Client: The target is an antibiotic biosynthesis monooxygenase family protein from Vibrio: MFIAIYEFEVKAGRVEVFRHAWFEVTKYLHQYAGSLGSRLHDTQQPEVLLAYAQWPDEESWCTPKEIEDPNYHYYWRVMKDCLVASRTLHKLTTNTDYLQQQPFEN

The starting nanobody is: QVQLQESGGGLVQAGGSLRLSCAASGSIDILDDMGWYRQAPGKQREFVAISAFPTIGYAGSVKGRFTISRDNAKNTVYLQMNSLEPEDTAVYYCNVDKDSEDYWGQGTQVTVSA

A model of the two together, with the target as the first chain:
């Protein structure tokens, strides 16, 4: 499993617009491009958000995709126009998944 | 600040091929869009192709004939142009959209003779 970690510095007053645009972008990438979805996180800085984006592998993340739906391109543009800066902080391969709702057993 | 350098333009007969390259200097992230535009004499600059995040897109007039590709390790975007027609004659410009700012190269001339 491949994880991309993004940091977004968003223009003041545009954070809620950015959140909605990111939701729409993630939705289209999940539906049409092989994404496994994302988590968008607040940070200690109100205009700085961190995204966890999940893909089957790095190849699936890197492979060019054509999404013909004009709504995807609209929301991509909205998202980008909200940004002061963006960066890919980490490219990760999941080694072991220890997330579970139940206590670990011996 | 991003500086862009196009190469690979030239004169070619109709039906021929050319490959354009654009190397970006400075800090480029995979989330930064890279693409190609063109301007024919007496016309407005028009969209040709874009690499945006994991997706790519084309103008209808070039789809099936042109292919955009991107080497993120080299911060370089390419445009493979096949089945060239005289109406493809234009100056081709590289574009980077980084953090709500557009950067443009100086352009490279493509001339397609009948």
């Amino acid at each position: 499993m491949f994880i991309a970690i993004y940091e977004f510095e968003v223009k003041a007053g545009r954070v809620e617009v950015f959140r909605h645009a990111w939701f729409e972008v993630t939705k289209y990438l999940h539906q049409y491009a092989g994404s496994l979805g994302s988590r968008l996180h607040d940070t200690q800085q109100p205009e700085v958000l961190l995204a966890y984006a999940q893909w089957p592998d790095e190849e699936s993340w890197c492979t060019p995709k054509e999404i013909e739906d004009p709504n995807y391109h609209y929301y991509w543009r909205v998202m980008k126009d909200c940004l002061v800066a963006s960066r890919t902080l980490h490219k990760l391969t999941t080694n072991t998944d220890y997330l579970q709702q139940q206590p670990f057993e011996n | 600040q991003v500086q862009l350098q196009e190469s690979g333009g030239g004169l070619v007969q109709a039906g021929g091929s050319l490959r354009l390259s654009c190397a970006a200097s400075g800090s480029i992230d995979i989330l930064d869009d890279m693409g190609w535009y063109r301007q024919a004499p007496g016309k407005q600059r028009e969209f040709v192709a874009i690499s945006a995040f994991p997706t790519i897109g084309y103008a209808g007039s070039v789809k099936g004939r042109f292919t955009i590709s991107r080497d993120n390790a080299k911060n370089t975007v390419y445009l493979q142009m096949n089945s060239l027609e005289p109406e493809d004659t234009a100056v081709y410009y590289c574009n980077v959209d980084k953090d709500s700012e557009d950067y443009w190269g100086q352009g490279t001339q493509v001339t397609v003779s009948a």

Consultant: All structures and outcomes here are computed predictions; nothing is measured.

Client: Numbering each chain sequentially, the binder's Asp29 in CDR1 rests against target Arg87 and hydrogen-bonds to Thr88. Does Asp29Thr weaken the interaction?

Consultant: Yes, the predicted interaction is far weaker, so Asp29 stays. No reliable binding arrangement emerges; perhaps threonine cannot reproduce the carboxylate's hydrogen bonds.

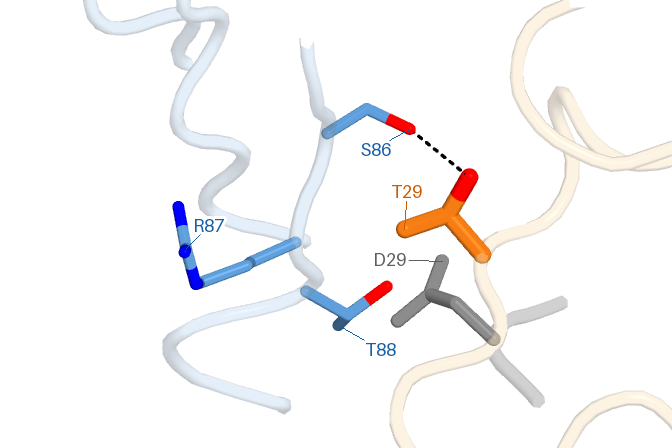
Asp29Thr beside target Ser86, Arg87 and Thr88, with the old side chain gray, the new one orange and target residues blue. Here and below, any dashes link polar atoms that lie close in one sampled model; the description keeps to bonds found in a majority of the models.

Client: In CDR2, Phe53 grazes target Tyr6, Trp61 and Trp76, while Pro54 contacts target Leu29, Trp55 and Lys65. In CDR3, Asp97 pairs with target Arg77. Which way does binding move with Phe53Tyr, Pro54Gly and Asp97Glu?

Consultant: Sharply upward in the prediction, making this the best design so far. Tyr53 lies against target Leu29, Trp55, Lys65 and Trp76 and hydrogen-bonds to Tyr72 and Trp61's backbone. Gly54 bonds backbone to backbone with target Ile67, and Glu97 keeps the salt bridge, though near the target's negative Asp81. Tyrosine may anchor the loop where proline sat, but no mutation can be credited alone.

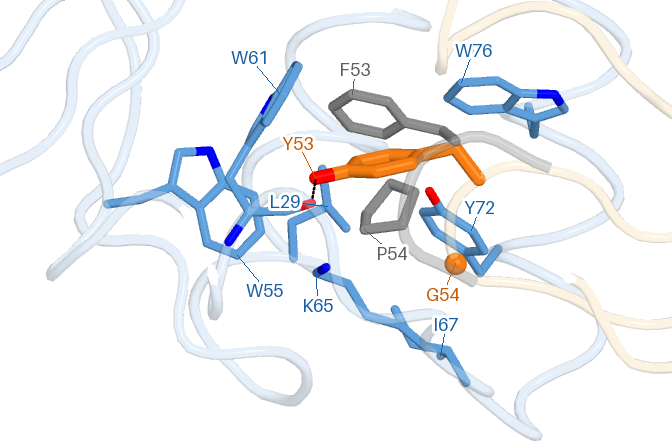
Phe53Tyr and Pro54Gly among target Leu29, Trp55, Trp61, Ile67 and Trp76.

Client: Ile30 in CDR1 touches target Trp61. How does Ile30Met compare with the best design so far?

Consultant: It probably underperforms badly, so Ile30 remains. Methionine reaches target Trp61 and Cys62, but binder Gly54 and Asn72 lose their hydrogen bonds to the target. The longer chain may shift neighboring loops.

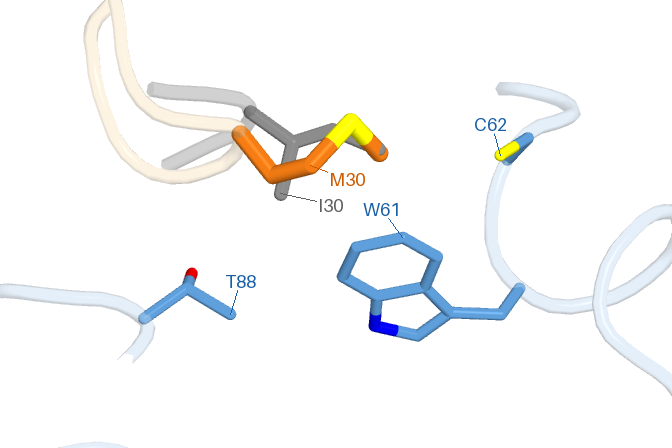
Ile30Met beside target Trp61, Cys62 and Thr88.

Client: Binder Asp29 bonds to target Thr88, Ala52 in CDR2 touches target Trp76, and Asp99 in CDR3 bonds to target Ser86's backbone. Do Asp29Leu, Ala52Leu and Asp99Ser weaken the interaction?

Consultant: Yes, severely in the prediction, and the mutant is dropped. It has no dependable placement on the target. Losing both carboxylates could explain that, as could crowding by Leu52.

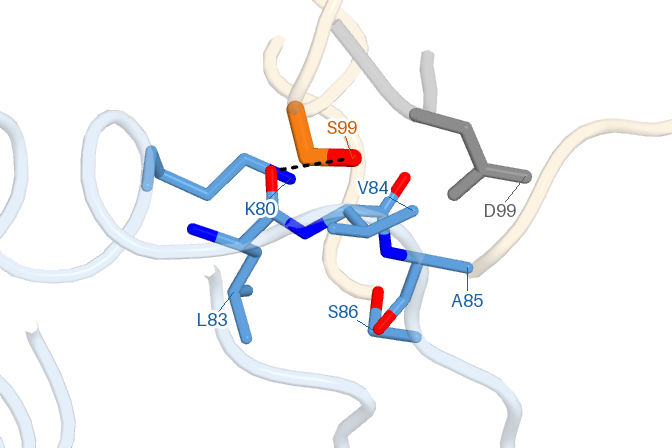
Asp99Ser near target Val84, Ala85 and Ser86.

Client: Leu31 in CDR1 nestles against target Tyr6, Phe8 and Trp76. Which direction does Leu31Met take binding?

Consultant: Predicted binding goes down, so Leu31 stays. Methionine keeps those contacts and adds target Trp22, while binder Ser100 loses its bond to target Leu83. Branched leucine may fit this aromatic pocket better.

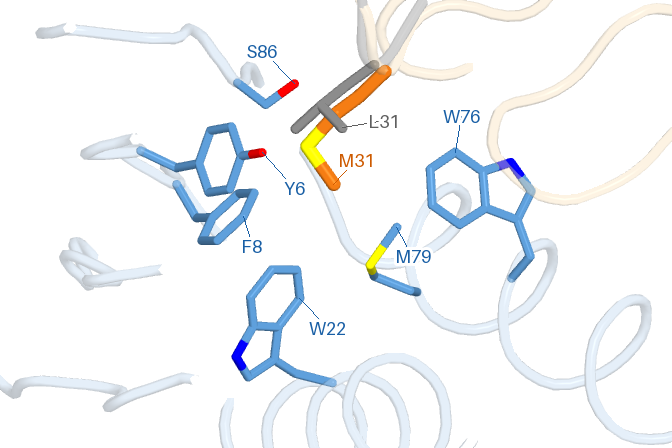
Leu31Met among target Tyr6, Phe8, Trp22 and Trp76.

Client: Binder Gly54 bonds to target Ile67's backbone. How does Gly54Tyr measure up?

Consultant: It probably matches the best design so far, which keeps glycine. Tyrosine preserves that bond, adds one to target Ser60's backbone and touches Leu29, Trp55, Tyr72 and their neighbors. There appears to be room, but the extra contacts bring no clear gain.

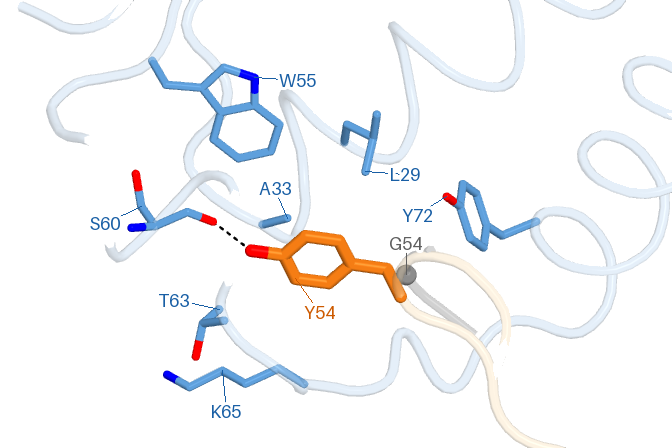
Gly54Tyr among target Leu29, Trp55, Ser60 and Tyr72.

Client: Asp32 in CDR1 skims target Lys80, while Asp99 and Ser100 in CDR3 bond to the target backbone at Ser86 and Leu83. Do Asp32Thr, Asp99Tyr and Ser100Ile weaken the interaction?

Consultant: Yes, the predicted loss is large, and none is kept. No convincing complex forms. Bulky replacements for polar residues may disrupt CDR3's fit, although the effects cannot be separated.

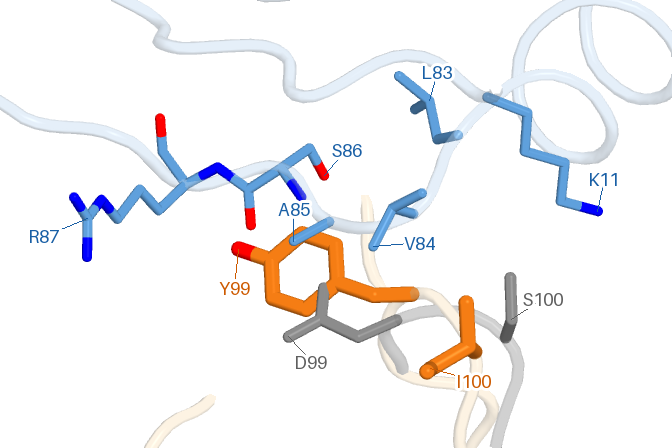
Asp99Tyr and Ser100Ile laid onto the earlier design's pose, near target Leu83, Ala85 and Ser86.

Client: Returning to binder Gly54 and its bond with target Ile67, which way does Gly54Ala move binding?

Consultant: Downward, as modelled, so glycine stays. Alanine's backbone bonds to target Lys65 instead, and binder Leu31 loses target Trp76. The loop may settle differently, but size alone cannot explain it, since tyrosine is tolerated.

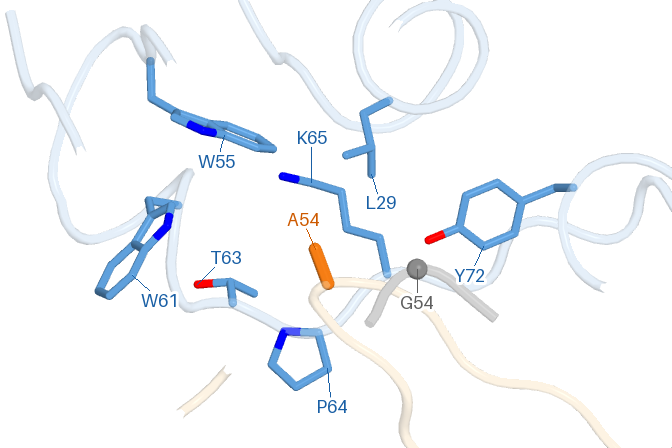
Gly54Ala near target Leu29, Trp55 and Lys65.

Client: Binder Tyr53 contacts target Leu29, Trp55, Lys65 and Trp76 and bonds to Trp61 and Tyr72. How does Tyr53Asn compare?

Consultant: It probably underperforms, and Tyr53 is retained. Of those target partners, asparagine keeps only Tyr72 and Trp76, suggesting it is too short to span the pocket.

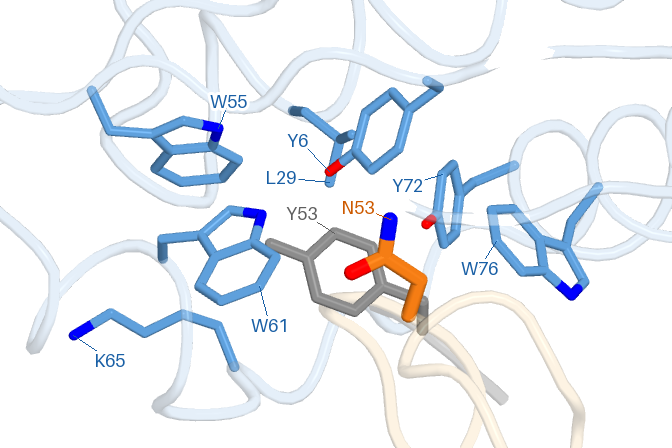
Tyr53Asn among target Leu29, Trp55, Trp61, Tyr72 and Trp76.

Client: Asp33 in CDR1 hydrogen-bonds to target Trp76 and forms a salt bridge with Arg77. Does Asp33Gln weaken the interaction?

Consultant: Yes, predicted binding falls steeply, so Asp33 stays. Glutamine makes neither bond and only brushes target Trp76 and Lys80. A short, negative side chain seems to suit this basic patch.

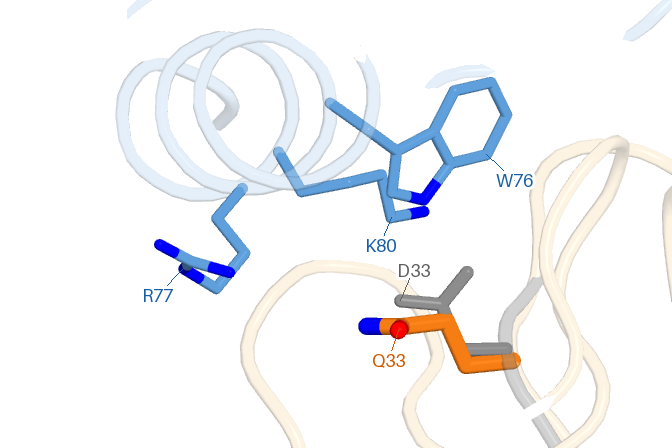
Asp33Gln beside target Trp76, Arg77 and Lys80.

Client: Thr55 in CDR2 leans on target Tyr72 and His73. Where does Thr55Ile take binding?

Consultant: Upward: predicted binding improves, and this becomes the best design so far. Isoleucine keeps both contacts and adds target Trp76, plausibly because a larger nonpolar side chain covers these rings better.

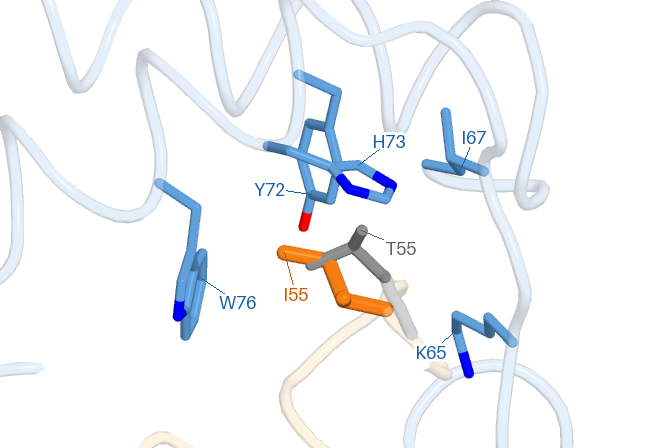
Thr55Ile against target Tyr72, His73 and Trp76.

Client: Binder Asp33 holds target Trp76 and Arg77, Gly54 bonds to target Ile67, and Ile56 in CDR2 touches target Glu66. How do Asp33Tyr, Gly54Glu and Ile56Glu fare together?

Consultant: The mutant probably falls far short and is discarded. Its position on the target is uncertain. Likely contributors are the loss of Asp33's salt bridge and repulsion between binder Glu56 and target Glu66.

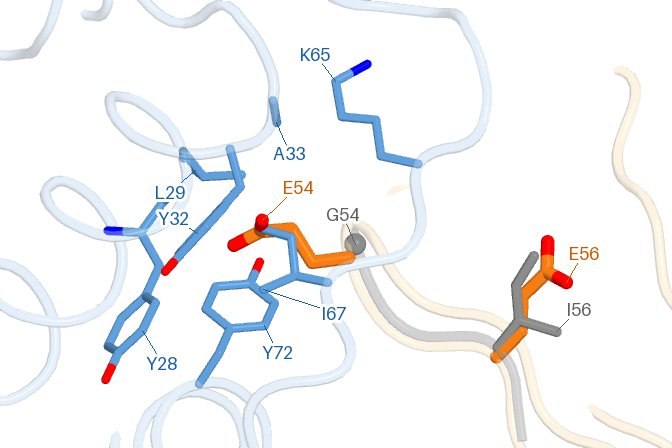
Gly54Glu and Ile56Glu laid onto the earlier design's pose, near target Leu29, Lys65, Ile67 and Tyr72.

Client: Binder Ser100 bonds to target Leu83's backbone. Does Ser100Gly weaken the interaction?

Consultant: No, the predicted interaction is essentially unaffected, and serine stays. Glycine makes no lasting target contact, so that bond seems to contribute little.

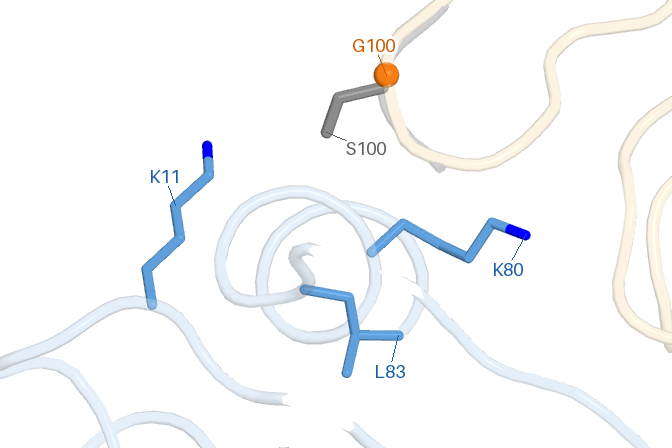
Ser100Gly near target Lys11, Lys80 and Leu83.

Client: Binder Ile56 lies against target Glu66. Which way does Ile56Arg shift binding?

Consultant: Upward in the prediction, giving a new best design so far. Arginine keeps the contact and adds a salt bridge to Glu66, so complementary charge is the likely reason. Binder Tyr53 also trades target Lys65 for packing against Trp61 and Pro64.

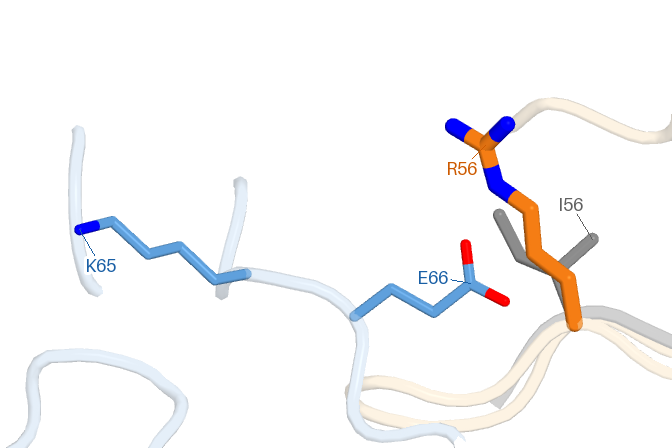
Ile56Arg beside target Lys65 and Glu66.

Client: Binder Asp33 holds target Trp76 and Arg77, Tyr53 fills the pocket by target Trp55, and Gly54 bonds to target Ile67. How do Asp33Gly, Tyr53Asp and Gly54Thr compare?

Consultant: They probably underperform by a wide margin and are not adopted. Thr54 gains target Pro64 and Tyr72, but Gly33 has no stable partner, Asp53 touches only target Trp76, and binder Glu97 loses its salt bridge. The lost charge pairing and aromatic packing presumably outweigh any gains.

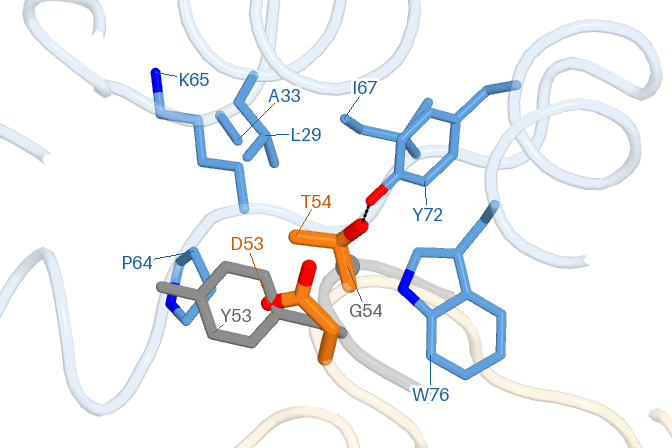
Tyr53Asp and Gly54Thr among target Pro64, Ile67, Tyr72 and Trp76.

Client: Binder Ile55 covers target Tyr72, His73 and Trp76. Does Ile55Leu weaken the interaction?

Consultant: No, predicted binding is about the same, and isoleucine remains. Leucine meets the same rings, suggesting that nonpolar bulk matters more here than branching.

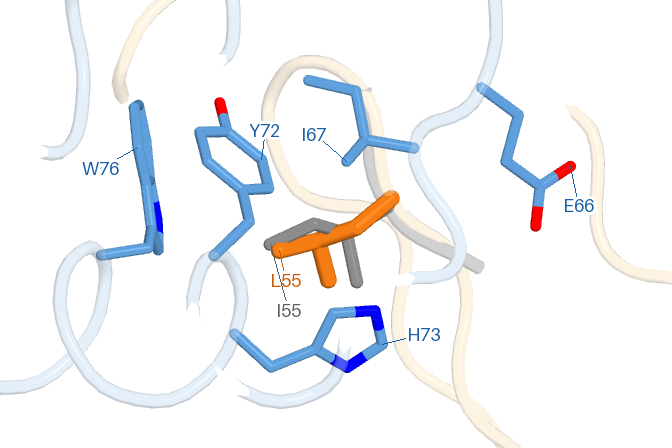
Ile55Leu against target Tyr72, His73 and Trp76.

Client: Ile50 in CDR2 only just reaches target Arg77. Which way does Ile50Leu move binding?

Consultant: Neither way in the prediction, so Ile50 stays. Leucine has no persistent target contact, consistent with a peripheral position.

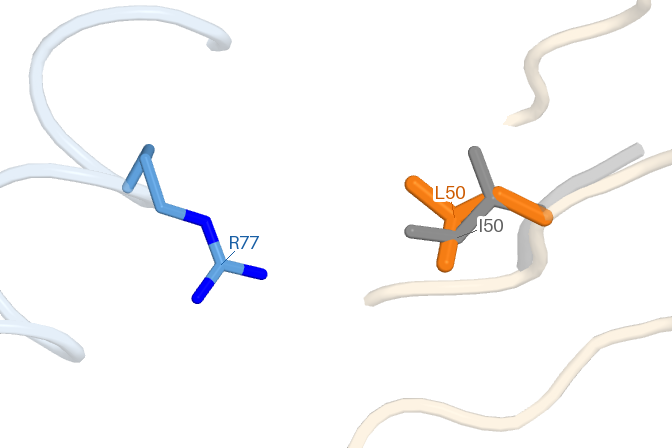
Ile50Leu near target Arg77.

Client: Binder Ile30 touches target Trp61 and Cys62, Tyr53 spans the pocket from target Trp55 to Trp76, and Ile55 covers target Tyr72, His73 and Trp76. How do Ile30Leu, Tyr53Leu and Ile55Met fare?

Consultant: Probably far worse than the best design so far, which stands. Met55 keeps its partners, but Leu30 loses target Cys62, and Leu53 loses target Trp55 and Trp61, including the hydrogen bond to Trp61. That points toward positions 30 and 53 without isolating either.

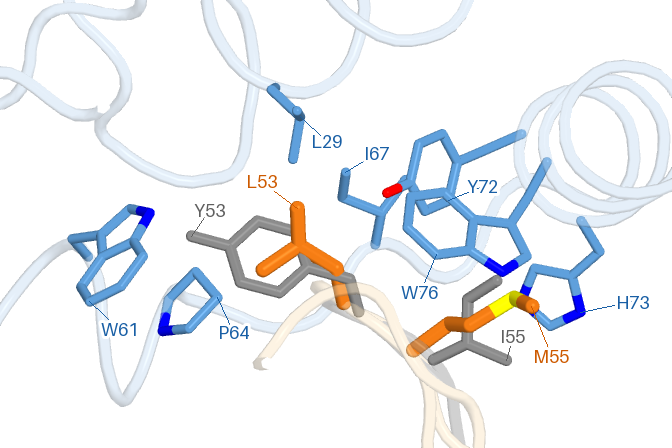
Tyr53Leu and Ile55Met among target Leu29, Trp61, Tyr72, His73 and Trp76.

Client: Binder Ser100 still bonds to target Leu83's backbone. Does Ser100Met weaken the interaction?

Consultant: No, the modelled interaction hardly changes, and serine is kept. Methionine rests on target Asp81 instead, again suggesting a tolerant position.

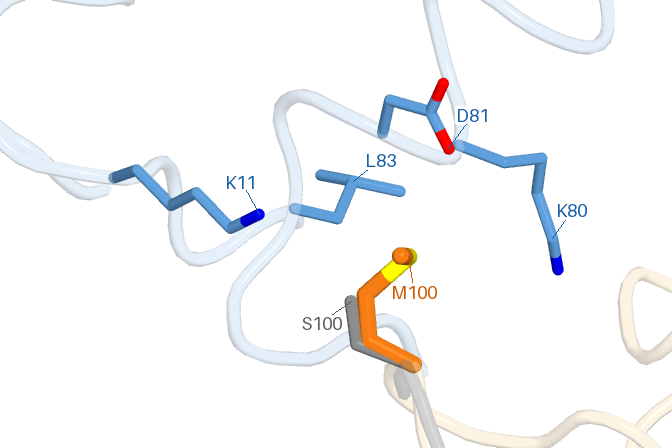
Ser100Met near target Lys80, Asp81 and Leu83.

Client: Which design is best overall?

Consultant: The one carrying Phe53Tyr, Pro54Gly, Thr55Ile, Ile56Arg and Asp97Glu. It is predicted to be far better than the start, with a confidently modelled interface.

Its sequence is: QVQLQESGGGLVQAGGSLRLSCAASGSIDILDDMGWYRQAPGKQREFVAISAYGIRGYAGSVKGRFTISRDNAKNTVYLQMNSLEPEDTAVYYCNVEKDSEDYWGQGTQVTVSA

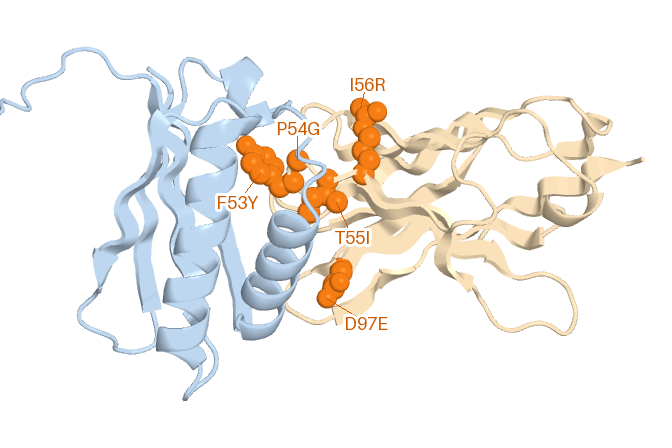
The final complex, with the target pale blue, the binder pale orange and side chains that differ from the start as orange spheres.

Client: What does this target want from a binder?

Consultant: The predictions favor close packing on its aromatic residues, flanked by complementary charges. In CDR1, that means Asp29 bonding to target Thr88, branched Ile30 against target Trp61, Leu31 against target Tyr6 and Phe8, and Asp33 engaging target Trp76 and Arg77.

In CDR2, they favor Tyr53 for pocket filling and hydrogen bonding, glycine or tyrosine at 54, isoleucine or leucine at 55, and positive Arg56 opposite target Glu66. In CDR3, Glu97 pairs with target Arg77 and Asp99 bonds to target Ser86, though neither is changed alone. Binder positions 50 and 100 tolerate the substitutions tried.

The predictions argue against giving up the aspartates at 29 or 33, placing methionine at 30 or 31, shrinking Tyr53, or using alanine at 54. Extra contacts alone are not enough, particularly when they come at the expense of hydrogen bonds elsewhere in the interface.